# Reshaping an antibody interface around an aspartate

One aspartate sat at the centre of this site, paired with arginines from both antibody chains and flanked by hydrophobic side chains. It belonged to the target, an antitoxin SocA-like Panacea domain-containing protein from Eubacteriales.

Target sequence: MEKDFEKSLNPHLQKAIDDYVQGEKDSVSYLDCLWGEVYGSINSDLWSGCLTAEQADYLRKKYLYAQEQEPKMDMKL

Starting antibody Fv: VH: EVQLVESGGGLVQPKGSLKLSCAASGFTFSSYWMNWVRQAPGKGLEWVARILRKRNSYVTYYADSVKDRFTISRDDSQSMLYLQMNNLKTEDTAMYYCVRFGFLYWGQGTSVTVSS VL: DIQMTQSPASLSASVGETVTITCRASGNIKVSVAWFQQKQGKSPQLLVYNTNILMDGVPSRFSGSGSGTQYSLKINSLQPEDFGSYYCQHIEGEPRTFGGGTKLEIK

The two are predicted to dock like this:
């Protein structure tokens, strides 16, 4: 599920996320580098004011910090 | 909070075997690639092994120094990472760290001494 | 496999000085470098990722740079808490090799 602000991310951040997500699926040997690019791009856009602190935290939790499996999430979804 | 707690280290004779464990908590363990890194006393860091997650068919990688002697494995249902070490050598003497993908989170390490 | 040659092996400096630690990759390939600090008796801590991305909570006096086969960690205005060992790591592929380390001692 994508939040509305994710539909208009800066192109460099969107590419970093897409490359990381696809690279993990493909078992690429350089995934650590792709993770770093997402991390750095989120921080850069936060510092430049393109993201709010809440938006940056959301992206980090979604893509970088393997979100806690939501303990109360219904498995029938 | 993310925690990685290693155990199973100890004193073992050359050509012996030992199995290290790492208990993970505070994150979704099954979603992460995992590593072992070691450090010989007074020496630098040496990456030892990596295991991918289920969607990557649990593929494993090893440093040449341990290939065919060490086996990395995981139990996602118990959030455990393992390192089976066979045919141990004195040069395997080190602190062994459990390390999550991204290398941001490290355990405290478990000490292995290989000595006759 | 890519080897990481780190220098110097040891370094003594005074509080307030600026120091630079270097790593050279053995191959002329796309090499991304991470830097770690290890204080005596502690696990290593990640400082810098992908050559120049400073991790959250790391003081701005740390900076990374480099390209090609040459990479550096710079520490401006050294503080007493900066002593310890520093390691570079190649993170682009397997094996994930570390440099030999630099022991930084404060005079």
């Amino acid at each position: 599920m994508e939040k509305d602000f994710e539909k208009s991310l800066n192109p460099h951040l969107q590419k970093a996320i897409d490359d990381y997500v696809q690279g993990e699926k493909d078992s690429v040997s350089y995934l650590d580098c792709l993770w770093g690019e997402v991390y750095g791009s989120i921080n850069s856009d936060l510092w430049s004011g393109c993201l709010t602190a809440e938006q940056a935290d959301y992206l980090r939790k979604k893509y970088l910090y393997a979100q806690e499996q939501e303990p109360k999430m219904d498995m029938k979804l | 909070e993310v925690q990685l707690v290693e155990s199973g280290g100890g004193l073992v004779q050359p050509k012996g075997s030992l199995k290290l464990s790492c208990a993970a908590s505070g994150f979704t363990f099954s979603s992460y690639w995992m590593n072992w890194v070691r450090q010989a006393p007074g020496k630098g860091l040496e990456w030892v092994a990596r295991i991918l997650r289920k969607r990557n068919s649990y593929v494993t990688y090893y440093a040449d120094s341990v290939k065919d002697r060490f086996t990395i494995s995981r139990d996602d249902s118990q959030s455990m990472l393992y390192l089976q070490m066979n045919n141990l050598k004195t040069e395997d003497t080190a602190m062994y760290y459990c390390v999550r993908f991204g290398f941001l989170y490290w355990g405290q390490g478990t000490s292995v001494t290989v000595s006759s | 496999d890519i080897q990481m040659t780190q220098s110097p092996a040891s370094l003594s400096a005074s509080v307030g000085e600026t120091v630079t630690i270097t790593c050279r990759a053995s191959g002329n390939i796309k090499v991304s470098v991470a830097w770690f600090q290890q204080k005596q008796g502690k696990s290593p801590q990640l400082l810098v990722y992908n050559t120049n991305i400073l991790m959250d909570g790391v003081p701005s006096r740390f900076s990374g740079s480099g390209s090609g086969t040459q990479y550096s960690l710079k520490i401006n205005s050294l503080q007493p808490e900066d002593f310890g060992s520093y390691y570079c790591q190649h993170i682009e592929g397997e094996p994930r090799t570390f440099g030999g380390g630099t022991k930084l001692e404060i005079k």

All structures and changes in binding were computed, not measured. Residues are numbered sequentially along each chain, without an antibody numbering scheme. Each round mutated the template, meaning the best design so far, and was compared with it.

## The heavy-chain loops and their light-chain neighbours

Round 1 examined heavy-chain Arg53Ser + light-chain Lys30Ser + light-chain Met55Ala, and the result was a large loss in predicted binding. Arg53 had formed a salt bridge with target Glu24, Met55 had rested against target Trp35 and Tyr39, and Lys30 had no lasting partner. The variant could not be placed reliably. Losing the charge pair or the packing may have mattered, but neither was isolated.

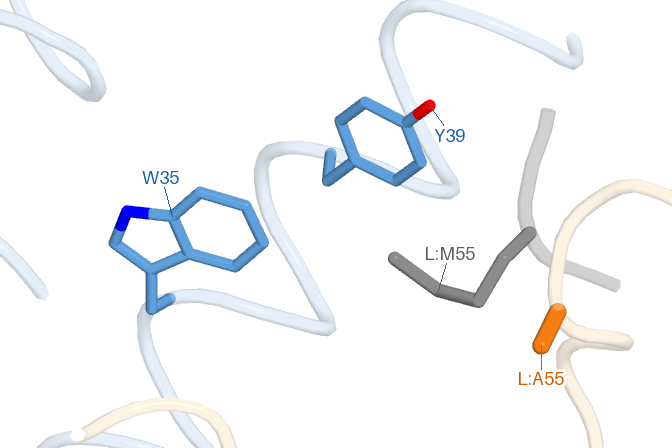
Light-chain Met55Ala beside target Trp35 and Tyr39, with the old side chain gray, the new one orange and target residues blue. Here and below, any dashes link polar atoms that lie close in one sampled model; a bond that most other predictions lack is treated as absent in the text.

When round 2 made heavy-chain Thr28Ile + Arg53Lys + Arg55Ser, predicted affinity slipped. Thr28 had hydrogen-bonded to the backbone of target Gln67, and both arginines had paired with target Glu24. Lysine retains a positive charge and serine does not, but with an uncertain pose and simultaneous mutations, the cause stayed open.

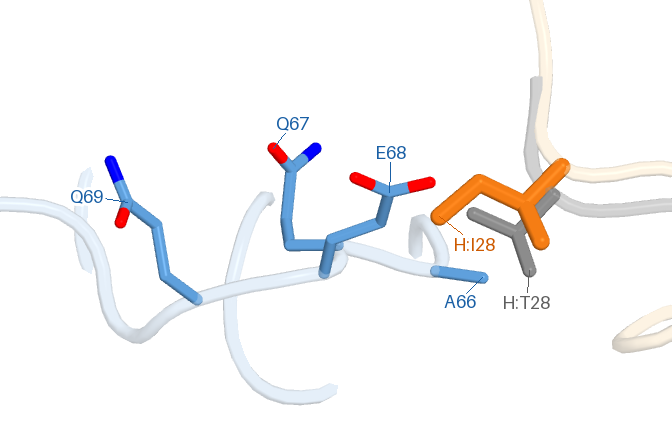
Heavy-chain Thr28Ile near target Ala66, Gln67, Glu68 and Gln69.

In round 3, heavy-chain Trp33Tyr seemed to hurt modelled binding badly. The tryptophan had lain against target Glu24, Ser27 and Leu31. No dependable pose emerged for tyrosine, whose smaller ring probably could not cover the same surface.

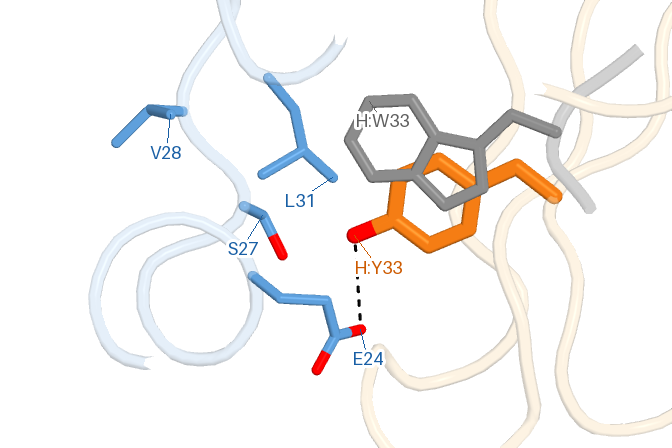
Heavy-chain Trp33Tyr with target Glu24, Ser27, Val28 and Leu31.

Round 4 tested heavy-chain Asn56Gln + heavy-chain Phe101Ser + light-chain Arg96Gly, giving a large predicted loss against the template. Asn56 had hydrogen-bonded to target Ser27 and the Glu24 backbone, while Phe101 had nestled among target Tyr20, Leu31, Asp32 and Trp35. Arg96 had held the target's Ser29 backbone and its central aspartate, Asp32. The new pose was unreliable, and the effects could not be separated.

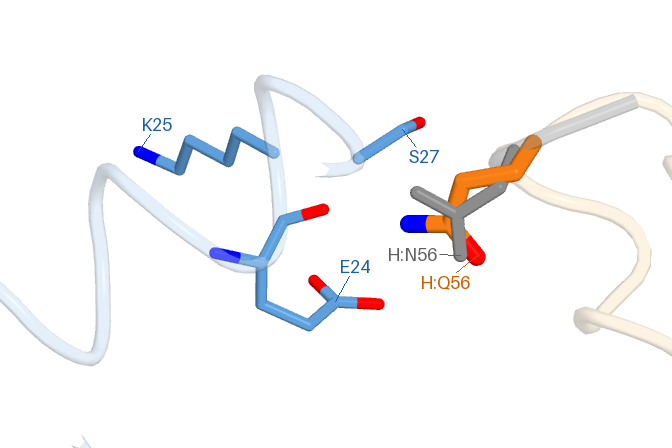
Heavy-chain Asn56Gln, overlaid on the earlier pose, with target Glu24, Lys25 and Ser27.

With heavy-chain Arg55Asn + heavy-chain Arg100Gly + light-chain Met55Lys in round 5, computed affinity fell steeply. Arg55 had paired with target Glu24, and Arg100 had only grazed target Tyr65. No convincing complex emerged. Possible costs included the missing salt bridge, a looser loop with glycine, and a charge replacing methionine against target Trp35 and Tyr39.

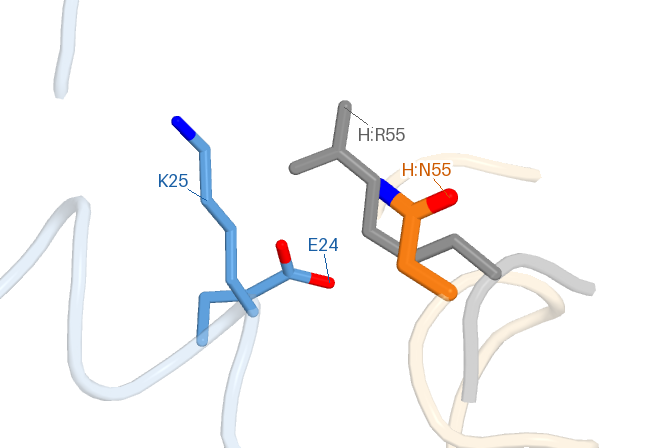
Heavy-chain Arg55Asn, overlaid on the earlier pose, near target Glu24 and Lys25.

Round 6's heavy-chain Arg50Phe appeared to hurt predicted binding. The arginine had made a salt bridge with target Asp32, which a neutral ring cannot do. That was the likely cost, although the variant's placement was uncertain. The starting design remained the template.

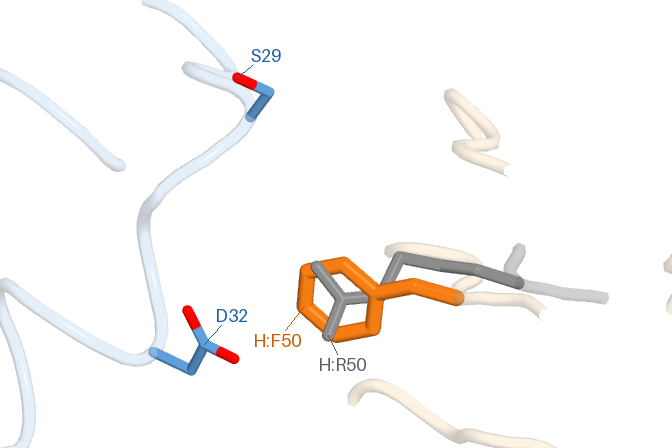
Heavy-chain Arg50Phe beside target Ser29 and Asp32.

## The target's tail and the centre of the site

Round 7 examined heavy-chain Thr28Ile alone, and the result was a predicted gain. Threonine's hydrogen bond to the target Gln67 backbone gave way to packing against target Glu70, and light-chain Arg96 settled against target Asp32. Nonpolar bulk apparently suited this edge, suggesting that round 2 had suffered from its other mutations. Ile28 joined the template.

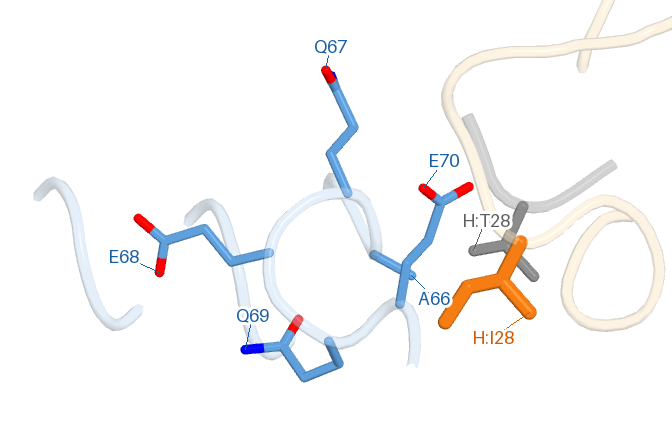
Heavy-chain Thr28Ile along target residues Ala66 to Glu70.

When round 8 introduced heavy-chain Gly102Ala, modelled affinity climbed. Glycine had only brushed target Asp32, whereas alanine packed against target Trp35. Elsewhere, heavy-chain Tyr32 lost its hydrogen bond to the target Ala66 backbone, and packing shifted around target Glu24 and Lys25. The added methyl may have filled a gap or steadied the loop, and it was kept.

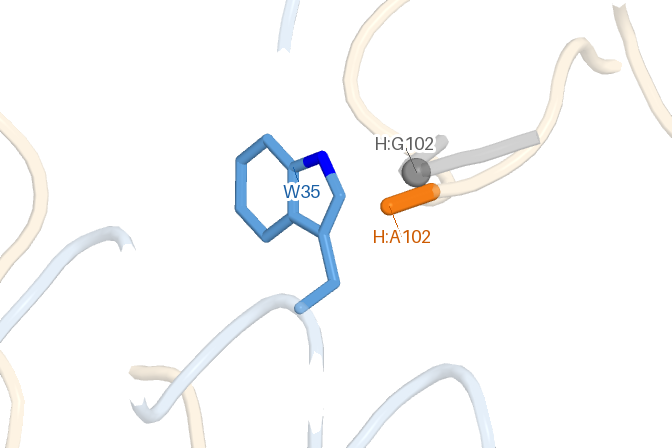
Heavy-chain Gly102Ala next to target Trp35.

In round 9, light-chain Glu92Trp was predicted to hurt severely. A hydrogen bond between the backbones of Glu92 and target Tyr30 was replaced by packing on that tyrosine. Light-chain Ile91 also lost contact with target Cys33, although light-chain Ser32 picked it up. The bulky ring may have disturbed the loop's fit.

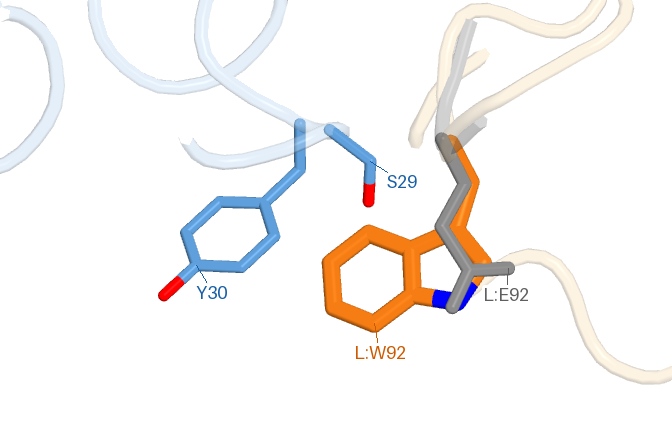
Light-chain Glu92Trp with target Ser29 and Tyr30.

Round 10 tested heavy-chain Tyr32Leu and returned a gain in computed binding. Tyrosine had hydrogen-bonded to the target Tyr65 backbone, while leucine leaned on target Ala66. Heavy-chain Ile28 now also packed against Ala66 and formed a backbone hydrogen bond with it. The smaller side chain perhaps let the loop sit closer, and Leu32 was carried forward.

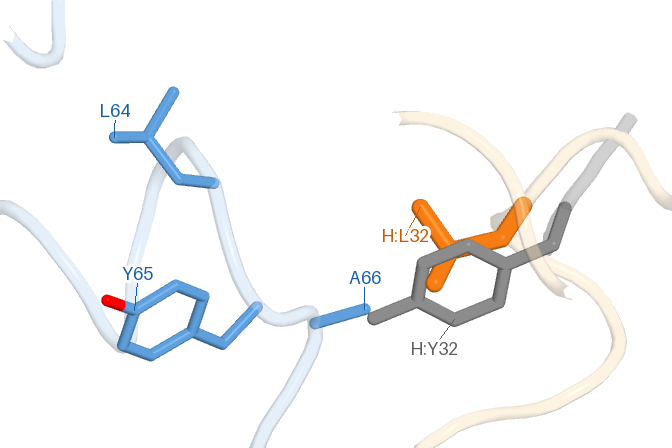
Heavy-chain Tyr32Leu near target Leu64, Tyr65 and Ala66.

## The second loop of each chain

With heavy-chain Leu52Gln in round 11, predicted affinity was roughly preserved. Leucine had scarcely reached target Ser27, and glutamine hydrogen-bonded to it. However, heavy-chain Arg50 lost its salt bridge with target Asp32, possibly cancelling the benefit. The template kept leucine.

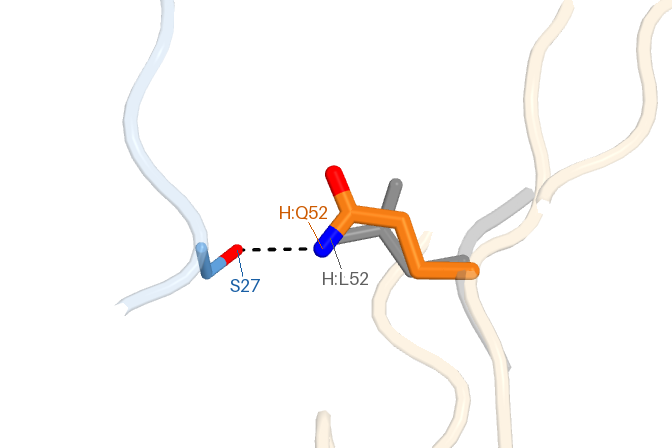
Heavy-chain Leu52Gln beside target Ser27.

Round 12's light-chain Asp56Ser seemed to hurt computed binding greatly. In the template, this aspartate had hydrogen-bonded to target Tyr39 and Asn43 and formed a salt bridge with target Arg60. Serine held no stable contact, probably because it lacked both the reach and the charge.

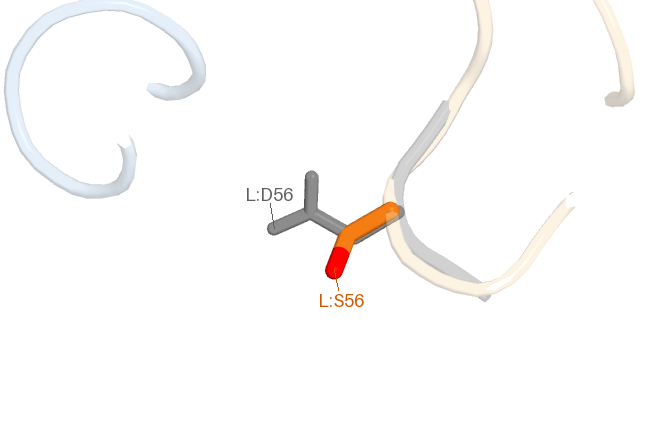
Light-chain Asp56Ser, with the old binder overlaid on the new pose and no target residue close enough to draw.

Round 13 examined heavy-chain Arg55Tyr, and the result was a predicted loss. Tyrosine retained packing against target Lys25 but gave up the packing and salt bridge with target Glu24. Arginine had sat near the like charge of Lys25, yet its attraction to Glu24 apparently outweighed that repulsion.

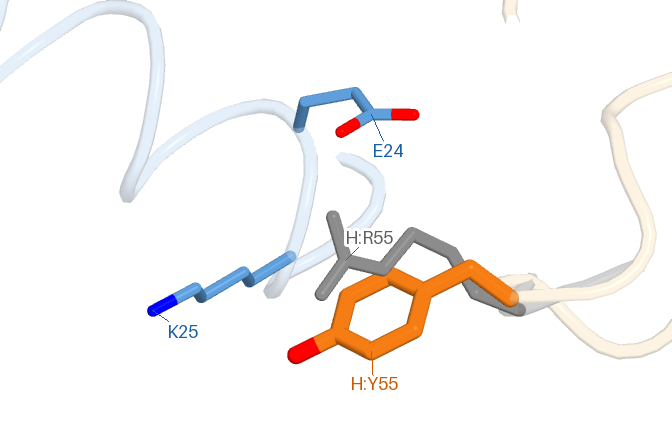
Heavy-chain Arg55Tyr with target Glu24 and Lys25.

When round 14 combined heavy-chain Arg50Leu + heavy-chain Arg53Leu + light-chain Asn50Ser, expected affinity dropped sharply. Leucines could not reproduce the arginines' salt bridges to target Asp32 and Glu24. Asn50 had packed against target Cys33 and Gly36 and hydrogen-bonded to target Glu37 and the Cys33 backbone. The variant had no trustworthy pose, and no single mutation could be blamed.

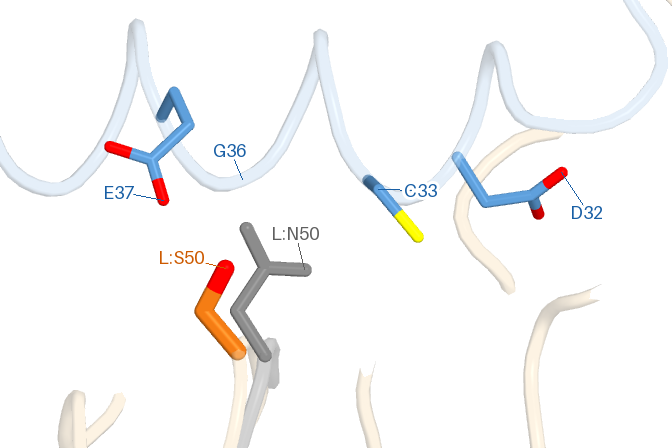
Light-chain Asn50Ser, overlaid on the earlier pose, with target Asp32, Cys33, Gly36 and Glu37.

## Around the target's Ser27 to Tyr30 loop

In round 15, heavy-chain Leu32Phe + Arg53Asn + Phe101Tyr appeared to hurt predicted binding badly. The mutations put a ring where leucine had met target Ala66, removed a charge facing target Glu24, and added a hydroxyl to the ring among target Tyr20, Leu31, Asp32 and Trp35. Any might have been costly, and the pose was too uncertain to say more.

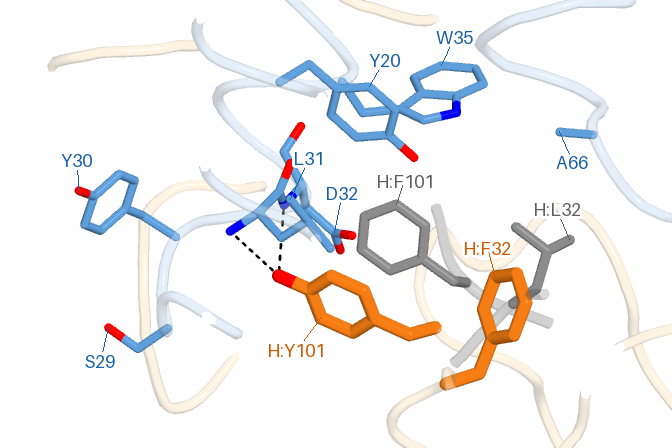
Heavy-chain Phe101Tyr + Leu32Phe with target residues including Tyr20, Leu31, Asp32, Trp35 and Ala66.

Round 16 tested heavy-chain Arg53Lys + light-chain Ile91Tyr + light-chain Glu94Tyr, yielding a predicted gain over the template. Lys53 kept the salt bridge to target Glu24 and also packed against it. Tyr91 covered target Asp32 and Cys33, as isoleucine had, while Tyr94 reached target Ser29 where glutamate had found no steady partner. Broader packing may have helped, despite losses such as light-chain Tyr49's hydrogen bond to Asp32. The mutations shared the credit and entered the template together.

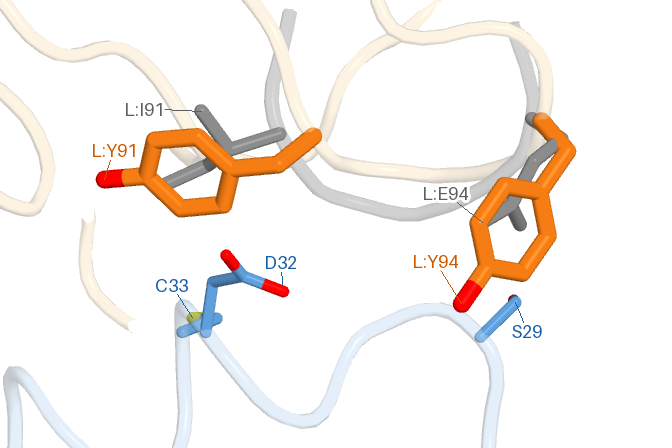
Light-chain Ile91Tyr + Glu94Tyr beside target Ser29, Asp32 and Cys33.

With heavy-chain Asn56Ile in round 17, modelled affinity plunged. Asparagine had hydrogen-bonded to target Ser27 and the Glu24 backbone. The variant could not be positioned with confidence, but isoleucine's side chain cannot make those bonds, which probably explained the loss.

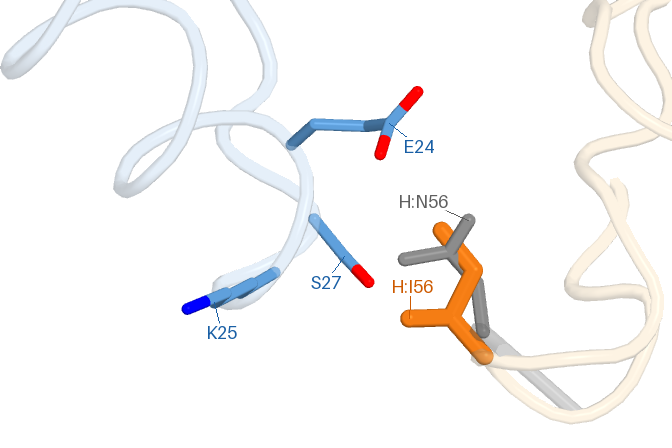
Heavy-chain Asn56Ile, overlaid on the earlier pose, near target Glu24, Lys25 and Ser27.

## The whole interface

The best design came from round 16 and carried heavy-chain Thr28Ile + Tyr32Leu + Arg53Lys + Gly102Ala with light-chain Ile91Tyr + Glu94Tyr. Its interface was modelled confidently, and its predicted binding was far better than at the start.

Final design: VH: EVQLVESGGGLVQPKGSLKLSCAASGFIFSSLWMNWVRQAPGKGLEWVARILKKRNSYVTYYADSVKDRFTISRDDSQSMLYLQMNNLKTEDTAMYYCVRFAFLYWGQGTSVTVSS VL: DIQMTQSPASLSASVGETVTITCRASGNIKVSVAWFQQKQGKSPQLLVYNTNILMDGVPSRFSGSGSGTQYSLKINSLQPEDFGSYYCQHYEGYPRTFGGGTKLEIK

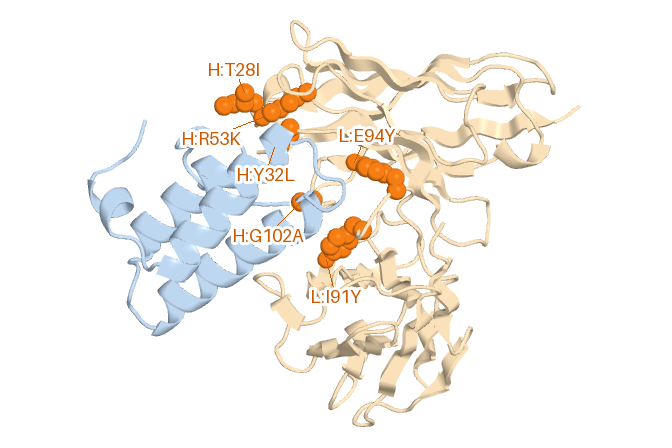
The final complex, with the target pale blue, the binder pale orange and side chains that differ from the start as orange spheres.

The predictions favored positive partners for the target's acids: heavy-chain Arg50 and light-chain Arg96 at Asp32, and heavy-chain Lys53 or Arg53, alongside Arg55, at Glu24. They also favored keeping short polar side chains, with heavy-chain Asn56 facing target Ser27 and light-chain Asp56 facing target Tyr39 and Asn43.

For packing, the preferred designs retained heavy-chain Trp33 and Phe101 around target Leu31, and placed heavy-chain Ala102 and light-chain Met55 against target Trp35. Aliphatic side chains at heavy-chain positions 28 and 32 suited target Ala66. Tyrosines at light-chain positions 91 and 94 were supported only as part of a combination.

The predictions argued against trading salt bridges for neutral side chains, shrinking heavy-chain Trp33, making heavy-chain position 56 hydrophobic, or putting tryptophan at light-chain position 92. Overall, they favored adding close packing while leaving the central charge pairs intact.